Biochemist: Which surface does the binder cover? The target is an MBL fold metallo-hydrolase from Streptomyces, possibly just one domain of it, and the binder is a 90-residue minibinder.

Target sequence: MRIHHLNCGSLRKIPPLGTEPTADVAHRERAAVCHCLLIETDSDGLVLVDTGLGTADLRHPERSLGADWVAYARPALDPEESALRQVVRLGYAPRDVRHIVLTHLHRDHTGGLPDFPHARVHVHPDEYRSVTDSAAPHHRHSLDRFMSAHRAHHPC

Starting binder sequence: SSEEEEIKEDIQRAVRLFKNLSEIIEKMANGFNEPYSIEDVIALVKDGIEFIRKLIEEKGDKLSEEQLEYLRILIIVLEAILKYLEEQAS

A model of the two together, with the target as the first chain:
Amino acid sequence: MRIHHLNCGSLRKIPPLGTEPTADVAHRERAAVCHCLLIETDSDGLVLVDTGLGTADLRHPERSLGADWVAYARPALDPEESALRQVVRLGYAPRDVRHIVLTHLHRDHTGGLPDFPHARVHVHPDEYRSVTDSAAPHHRHSLDRFMSAHRAHHPC
Amino acid sequence: SSEEEEIKEDIQRAVRLFKNLSEIIEKMANGFNEPYSIEDVIALVKDGIEFIRKLIEEKGDKLSEEQLEYLRILIIVLEAILKYLEEQAS
């Protein structure tokens, strides 16, 4: 079993004013990464844990992620950070990603789902139920991506 | 039946354990403070793997194919996390 630790999205988050003691942008900025795991299994192909930002997110960030989120999260928008590009660069075929395990249904965990349309997507019903019960636009965005992947492969 | 409810609760416990560990590891990777040492997290991952293995072994004939696949994939992920943490602790 071989394990690859991937950064699938470099972020420089700027929390809203009123959550910091100072208005200075540089002082409020927080670095973060969309951490993903790519696991080479003995018999189940590749398992990808979370998907970070995907090809569409990195190419068309405001359309795919929303302008407000882009202003907040300030992604580096490096196309080489997509899980798809890293899978290929490591010498694997994208179709060998047989399983995707999601830890959350947030836009920065689901962005790569369209890049792996053949993968079976695993997420617990409580996480799905939490998103479907919400009216918030960011939950709906993540739900739309999950539903698109769900039509190809189902978590049960 | 009470057996069906117990199985449902056992699966929910496995999922909550995985989600909690994933959040801890994400926070550690992003440099946020955690109340747990790396050795504490290693112990939690080992306990989680053992719990899920016992659930499959003792109640696997009561689980759906989809539930079994999910639990087996979680074990694979937790074993990968454990290997990573043990390398960091060396």

Structural biologist: Its first and third helices lie across target strands and neighbouring loops. The target offers a hydrophobic patch, including I39, V47, V49 and V101, along with several histidines and charged residues such as R120 and E127. All the structures and binding outcomes here are predictions, with no measured affinities behind them.

Biochemist: We compare each variant with its parent, the best design so far. Would E69Y with I81N, both in helix 3, bind better or worse?

Structural biologist: Binder E69 forms a salt bridge with target R120 and leans on H122, while I81 only grazes target L37. The prediction is far worse. Y69 hydrogen-bonds to target D44 and H99, and binder E66 takes over the salt bridge, but binder K83 loses its hydrogen bond to the backbone of target M1. Removing the charge at 69 or making 81 polar could each be costly; this pair cannot separate them.

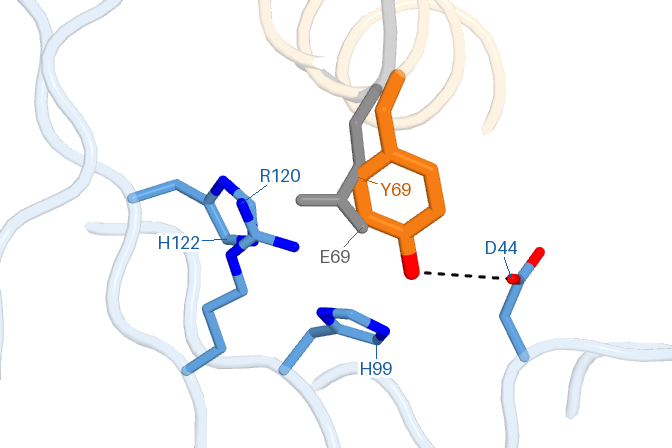
E69Y near target D44, H99, R120 and H122, with the old side chain gray, the new one orange and target residues blue. Throughout, dashed lines are the polar contacts of just the one model drawn; the description keeps to bonds found in a majority of the models.

Biochemist: How would you label V77K: better, worse or a tie?

Structural biologist: Binder V77, in helix 3, rests against target I39 and V49. The computed label is far worse. No reliable bound arrangement emerges, probably because lysine would have to bury its charge among hydrophobic side chains.

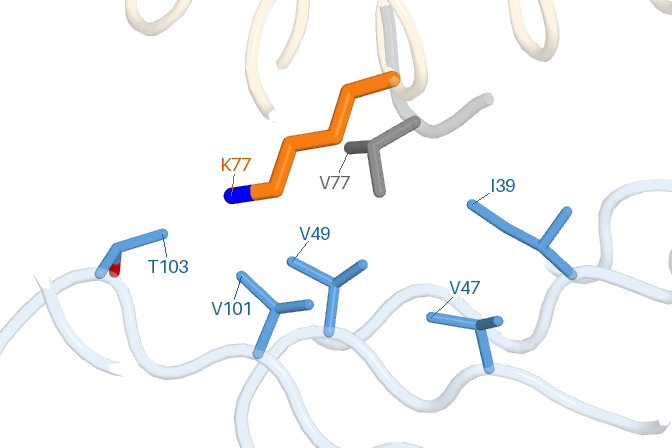
V77K with target I39, V47, V49, V101 and T103.

Biochemist: Does E79D gain or lose affinity?

Structural biologist: Binder E79, also in helix 3, only brushes target M1. Predicted affinity is about unchanged, so the starting design stays. The shorter aspartate keeps the charge and the faint contact. Binder K83 again loses its hydrogen bond, which suggests that bond matters little.

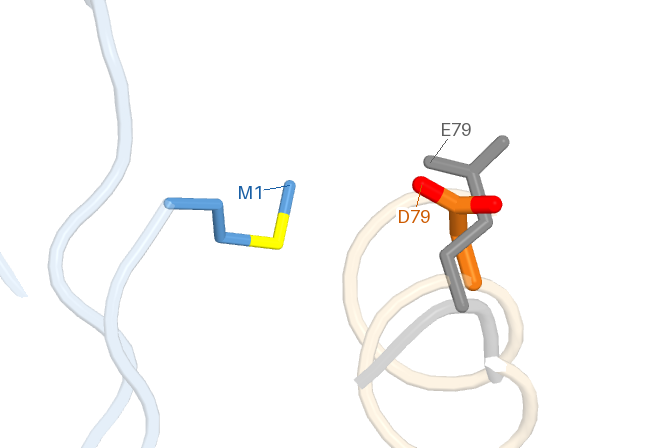
E79D beside target M1.

Biochemist: Would N30Y, in helix 1, bind better or worse?

Structural biologist: Binder N30 touches target A32 and hydrogen-bonds to the backbone of V33. The variant is predicted to bind better and becomes the parent. Y30 hydrogen-bonds to the backbone of target L6 and N7 and lies against N7, V33 and H35, so it plausibly anchors the helix with both ring and hydroxyl. The binder also shifts: its Q12, E26 and A29 reach target D126, H35 and H5 respectively, while its S22 and E23 draw away from target T103 and H104.

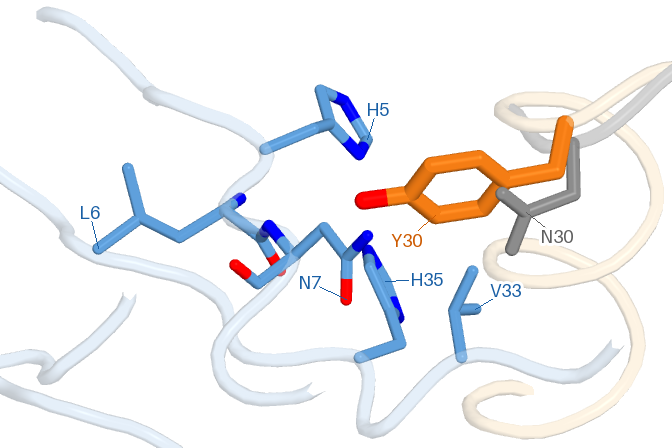
N30Y with target H5, L6, N7, V33 and H35, the old binder laid onto the new pose.

Biochemist: What label does Q12K get?

Structural biologist: Binder Q12, in helix 1, now hydrogen-bonds to target D126. It is a predicted tie, and Q12 stays. Lysine makes a salt bridge with the same aspartate, but the attraction may be offset by the cost of stripping water from both charges.

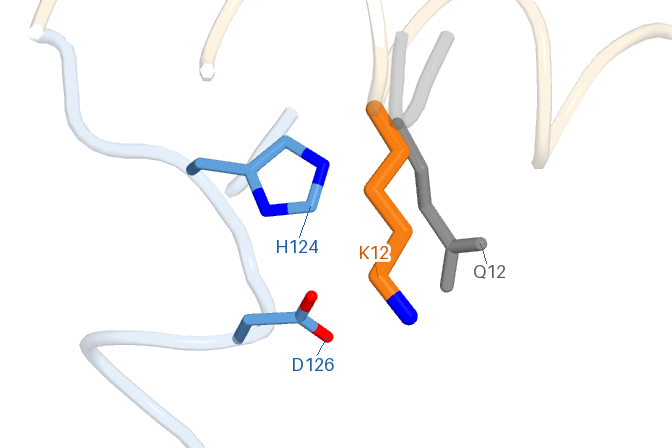
Q12K near target H124 and D126.

Biochemist: Is affinity gained or lost with L74H and V77I?

Structural biologist: Binder L74, in helix 3, skims target V101, and V77 sits against target I39 and V49. The pair is expected to lose affinity. I77 extends its reach to target V47 and V101, while H74 remains marginal. A polar histidine may suit this hydrophobic neighbourhood poorly, though both mutations arrive together.

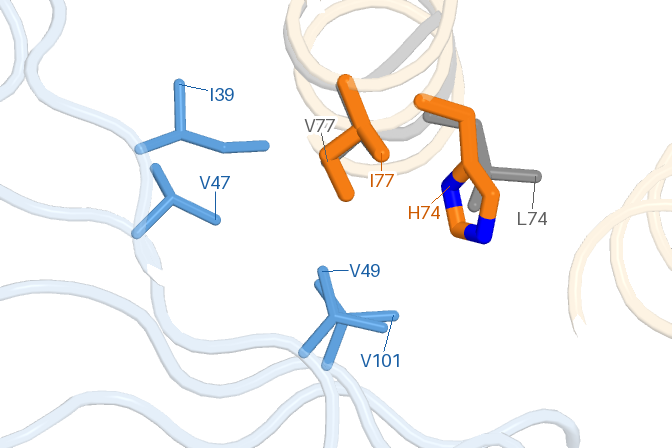
V77I and L74H with target I39, V47, V49 and V101.

Biochemist: Would V15I with E79D do better or worse than the parent?

Structural biologist: Binder V15, in helix 1, leans on target H124, and E79 brushes target M1. The modelled binding is worse. I15 still meets H124, and D79 has no lasting contact. E79D alone was neutral in the starting design, so I suspect the extra bulk at 15, but the contacts offer no clear explanation.

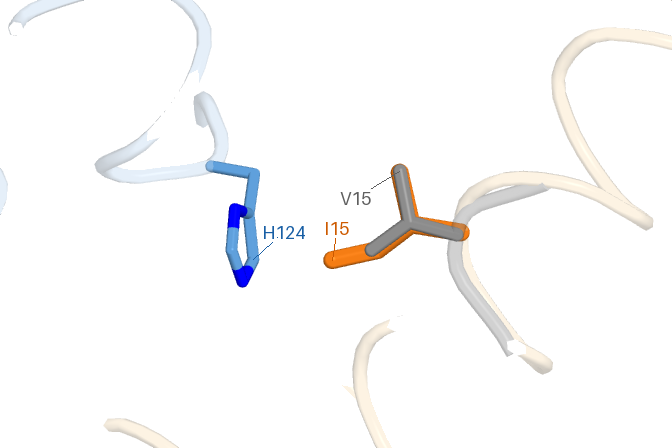
V15I against target H124.

Biochemist: Better, worse or a tie for E50R with V77I?

Structural biologist: Binder E50, in helix 2, has no persistent contact with the target; V77 touches target I39 and V49. The prediction is a tie, so neither is kept. R50 also stays clear, and I77 again adds target V47 and V101. Isoleucine seems tolerated, which points toward L74H as the earlier liability, but its wider contact brings no evident gain here.

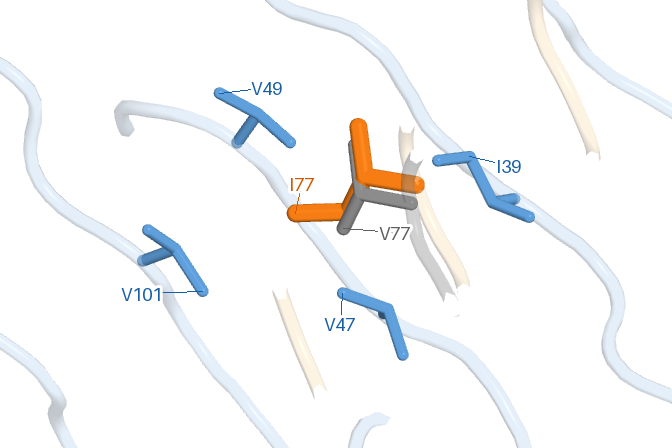
V77I among target I39, V47, V49 and V101.

Biochemist: Do I73L and V77R together gain or lose affinity?

Structural biologist: Binder I73, in helix 3, lies against target H99 and H122, a turn from V77 on the hydrophobic patch. A large loss is predicted, with no dependable pose. Arginine probably shares lysine's difficulty of burying a charge at 77, which leaves the effect of I73L unknown.

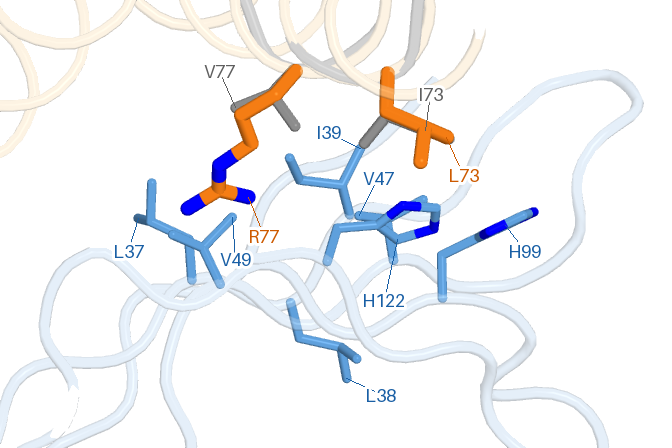
V77R and I73L, laid onto the parent's pose, with target L37, L38, I39, V47, V49, H99 and H122.

Biochemist: Would Y30Q bind better or worse?

Structural biologist: Binder Y30 holds the backbone of target L6 and N7 and covers V33 and H35. Binding is predicted to be worse. Glutamine finds no stable partner, the binder shifts, and its K19 loses the salt bridge to target E127. Since tyrosine outperforms both asparagine and glutamine, hydrogen-bonding ability alone seems insufficient; the ring's reach and surface probably matter.

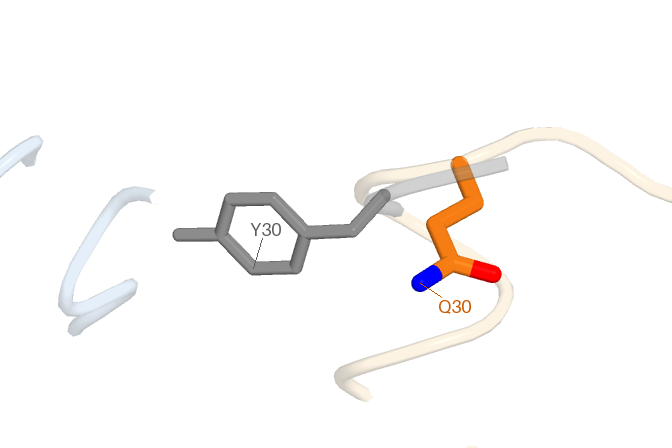
Y30Q, with the old binder laid onto the new pose and no target residue close enough to draw.

Biochemist: How do you label F18V with A80L?

Structural biologist: Binder F18, in helix 1, covers target V101 and T103, and A80, in helix 3, nestles against target M1 and I39. The computed label is worse. V18 only grazes target V49 and T103, while L80 adds target T41. The binder shifts, losing its holds on target H124 through V15 and the D126 hydrogen bond through Q12. Shrinking one side chain and enlarging the other may upset how the helices sit, but I cannot apportion the blame.

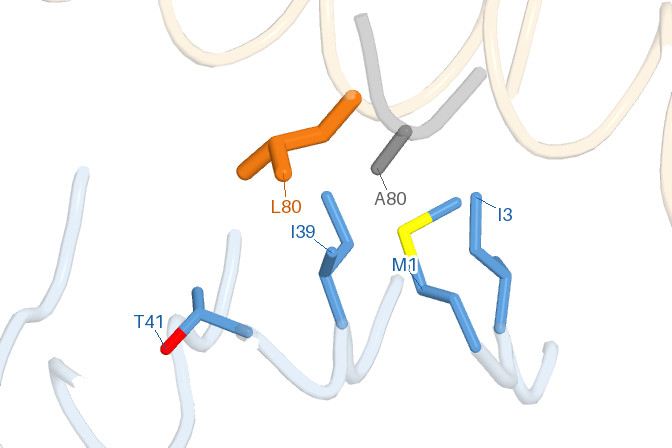
A80L with target M1, I3, I39 and T41.

Biochemist: Does S22I with V77I gain or lose affinity?

Structural biologist: Binder S22, in helix 1, is only just in reach of target T103, and V77 meets target I39 and V49. The pair is predicted to gain affinity and becomes the parent. I22 settles against target V49 and T103, and I77 spans target I39, V47, V49 and V101. The helices seem to fill the hydrophobic patch more completely. V77I gave no gain with its other partners, so S22I may be decisive, but it is never tested alone.

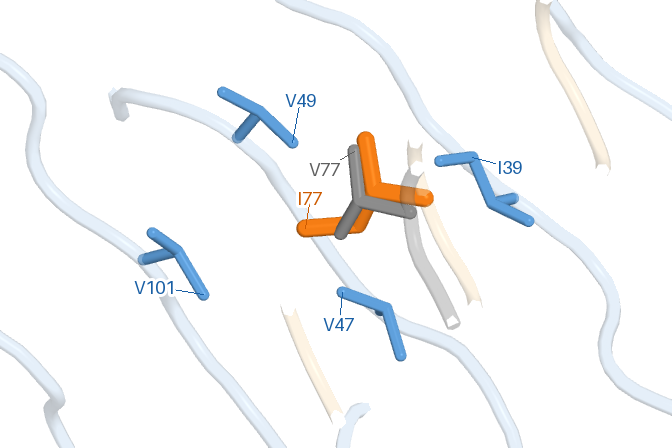
V77I with target I39, V47, V49 and V101.

Biochemist: Would E26I with L74F bind better or worse?

Structural biologist: Binder E26, in helix 1, rests on target H35, and L74 skims target V101. The prediction is far worse, with no trustworthy pose to inspect. Phenylalanine might crowd the space near 74, or isoleucine might fit badly beside the histidine. Either way, added hydrophobicity does not guarantee a fit.

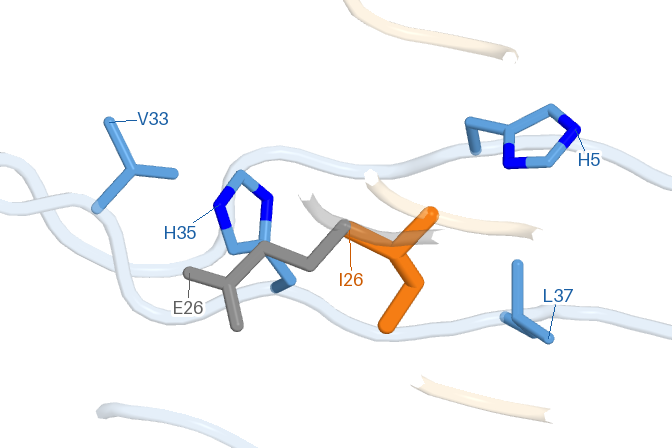
E26I with target H5, V33, H35 and L37.

Biochemist: Which label fits K83E with Y84E, at the end of helix 3?

Structural biologist: Binder K83 now only grazes target M1, and Y84 lies against target H5. The computed label is better, and this becomes the parent. E83 hydrogen-bonds to the backbone of target M1, while E84 touches target I3 and hydrogen-bonds to H5. These polar bonds may secure the helix end, although neither mutation can be credited alone.

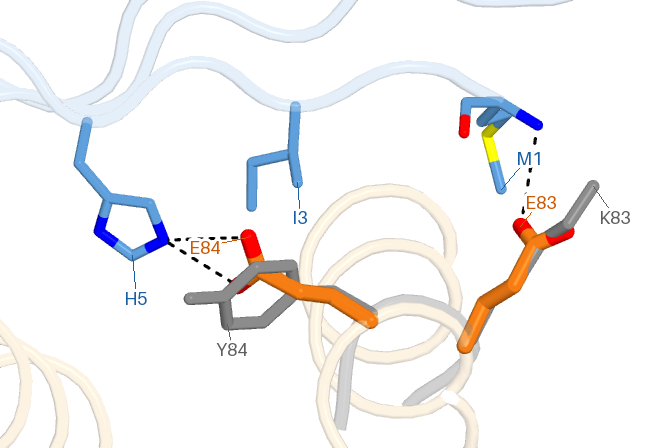
Y84E and K83E beside target M1, I3 and H5.

Biochemist: Is affinity gained or lost with V15S and E83K?

Structural biologist: Binder V15 leans on target H124, and E83 bonds to the backbone of target M1. Predicted affinity is about conserved, so the parent stays. S15 still touches H124, while K83 has no lasting contact. Position 15 seems to accept a smaller residue more readily than a larger one. The tie also hints that E84 matters more than E83, unless V15S masks a loss.

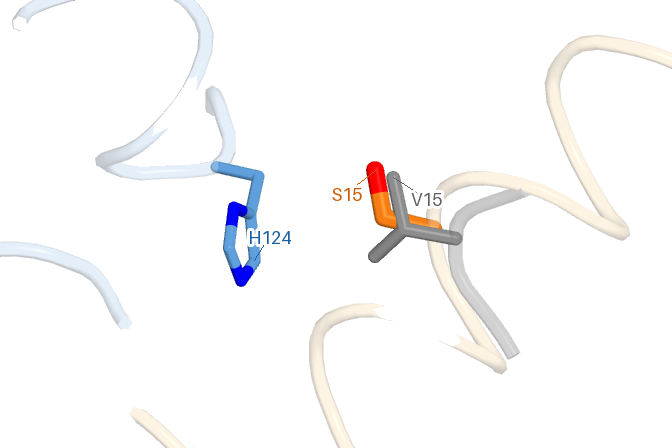
V15S against target H124.

Biochemist: Which design comes out best overall?

Structural biologist: The one carrying S22I, N30Y, V77I, K83E and Y84E. It is predicted to bind far better than the start, with a confidently modelled interface.

Final binder sequence: SSEEEEIKEDIQRAVRLFKNLIEIIEKMAYGFNEPYSIEDVIALVKDGIEFIRKLIEEKGDKLSEEQLEYLRILIIILEAILEELEEQAS

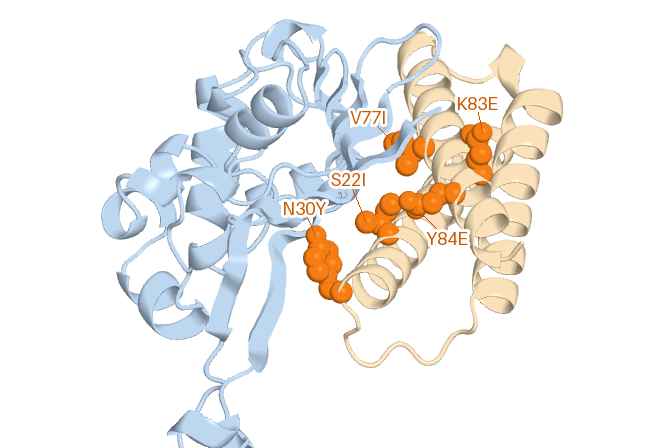
The whole final complex, with the target pale blue, the binder pale orange and side chains that differ from the start as orange spheres.

Biochemist: So what does this target want from a binder?

Structural biologist: The predictions favor a hydrophobic centre with polar anchors around it. Binder 77 should be valine or isoleucine, facing target I39 and V49, with isoleucine at 22 nearby. Tyrosine at 30, reaching the backbone of target L6 and N7, is the clearest single gain. Glutamate at 84, bonded to target H5, is favored together with glutamate at 83. The best design also keeps the salt bridges from binder K19 to target E127 and from binder E69 to target R120, whereas 12 and 79 tolerate the swaps tried.

Above all, the predictions argue against a positive charge at 77, and against a small amide at 30. More tentatively, because these mutations come in pairs, they favor keeping binder F18, E26, L74, A80 and I81, and avoiding extra bulk at 15.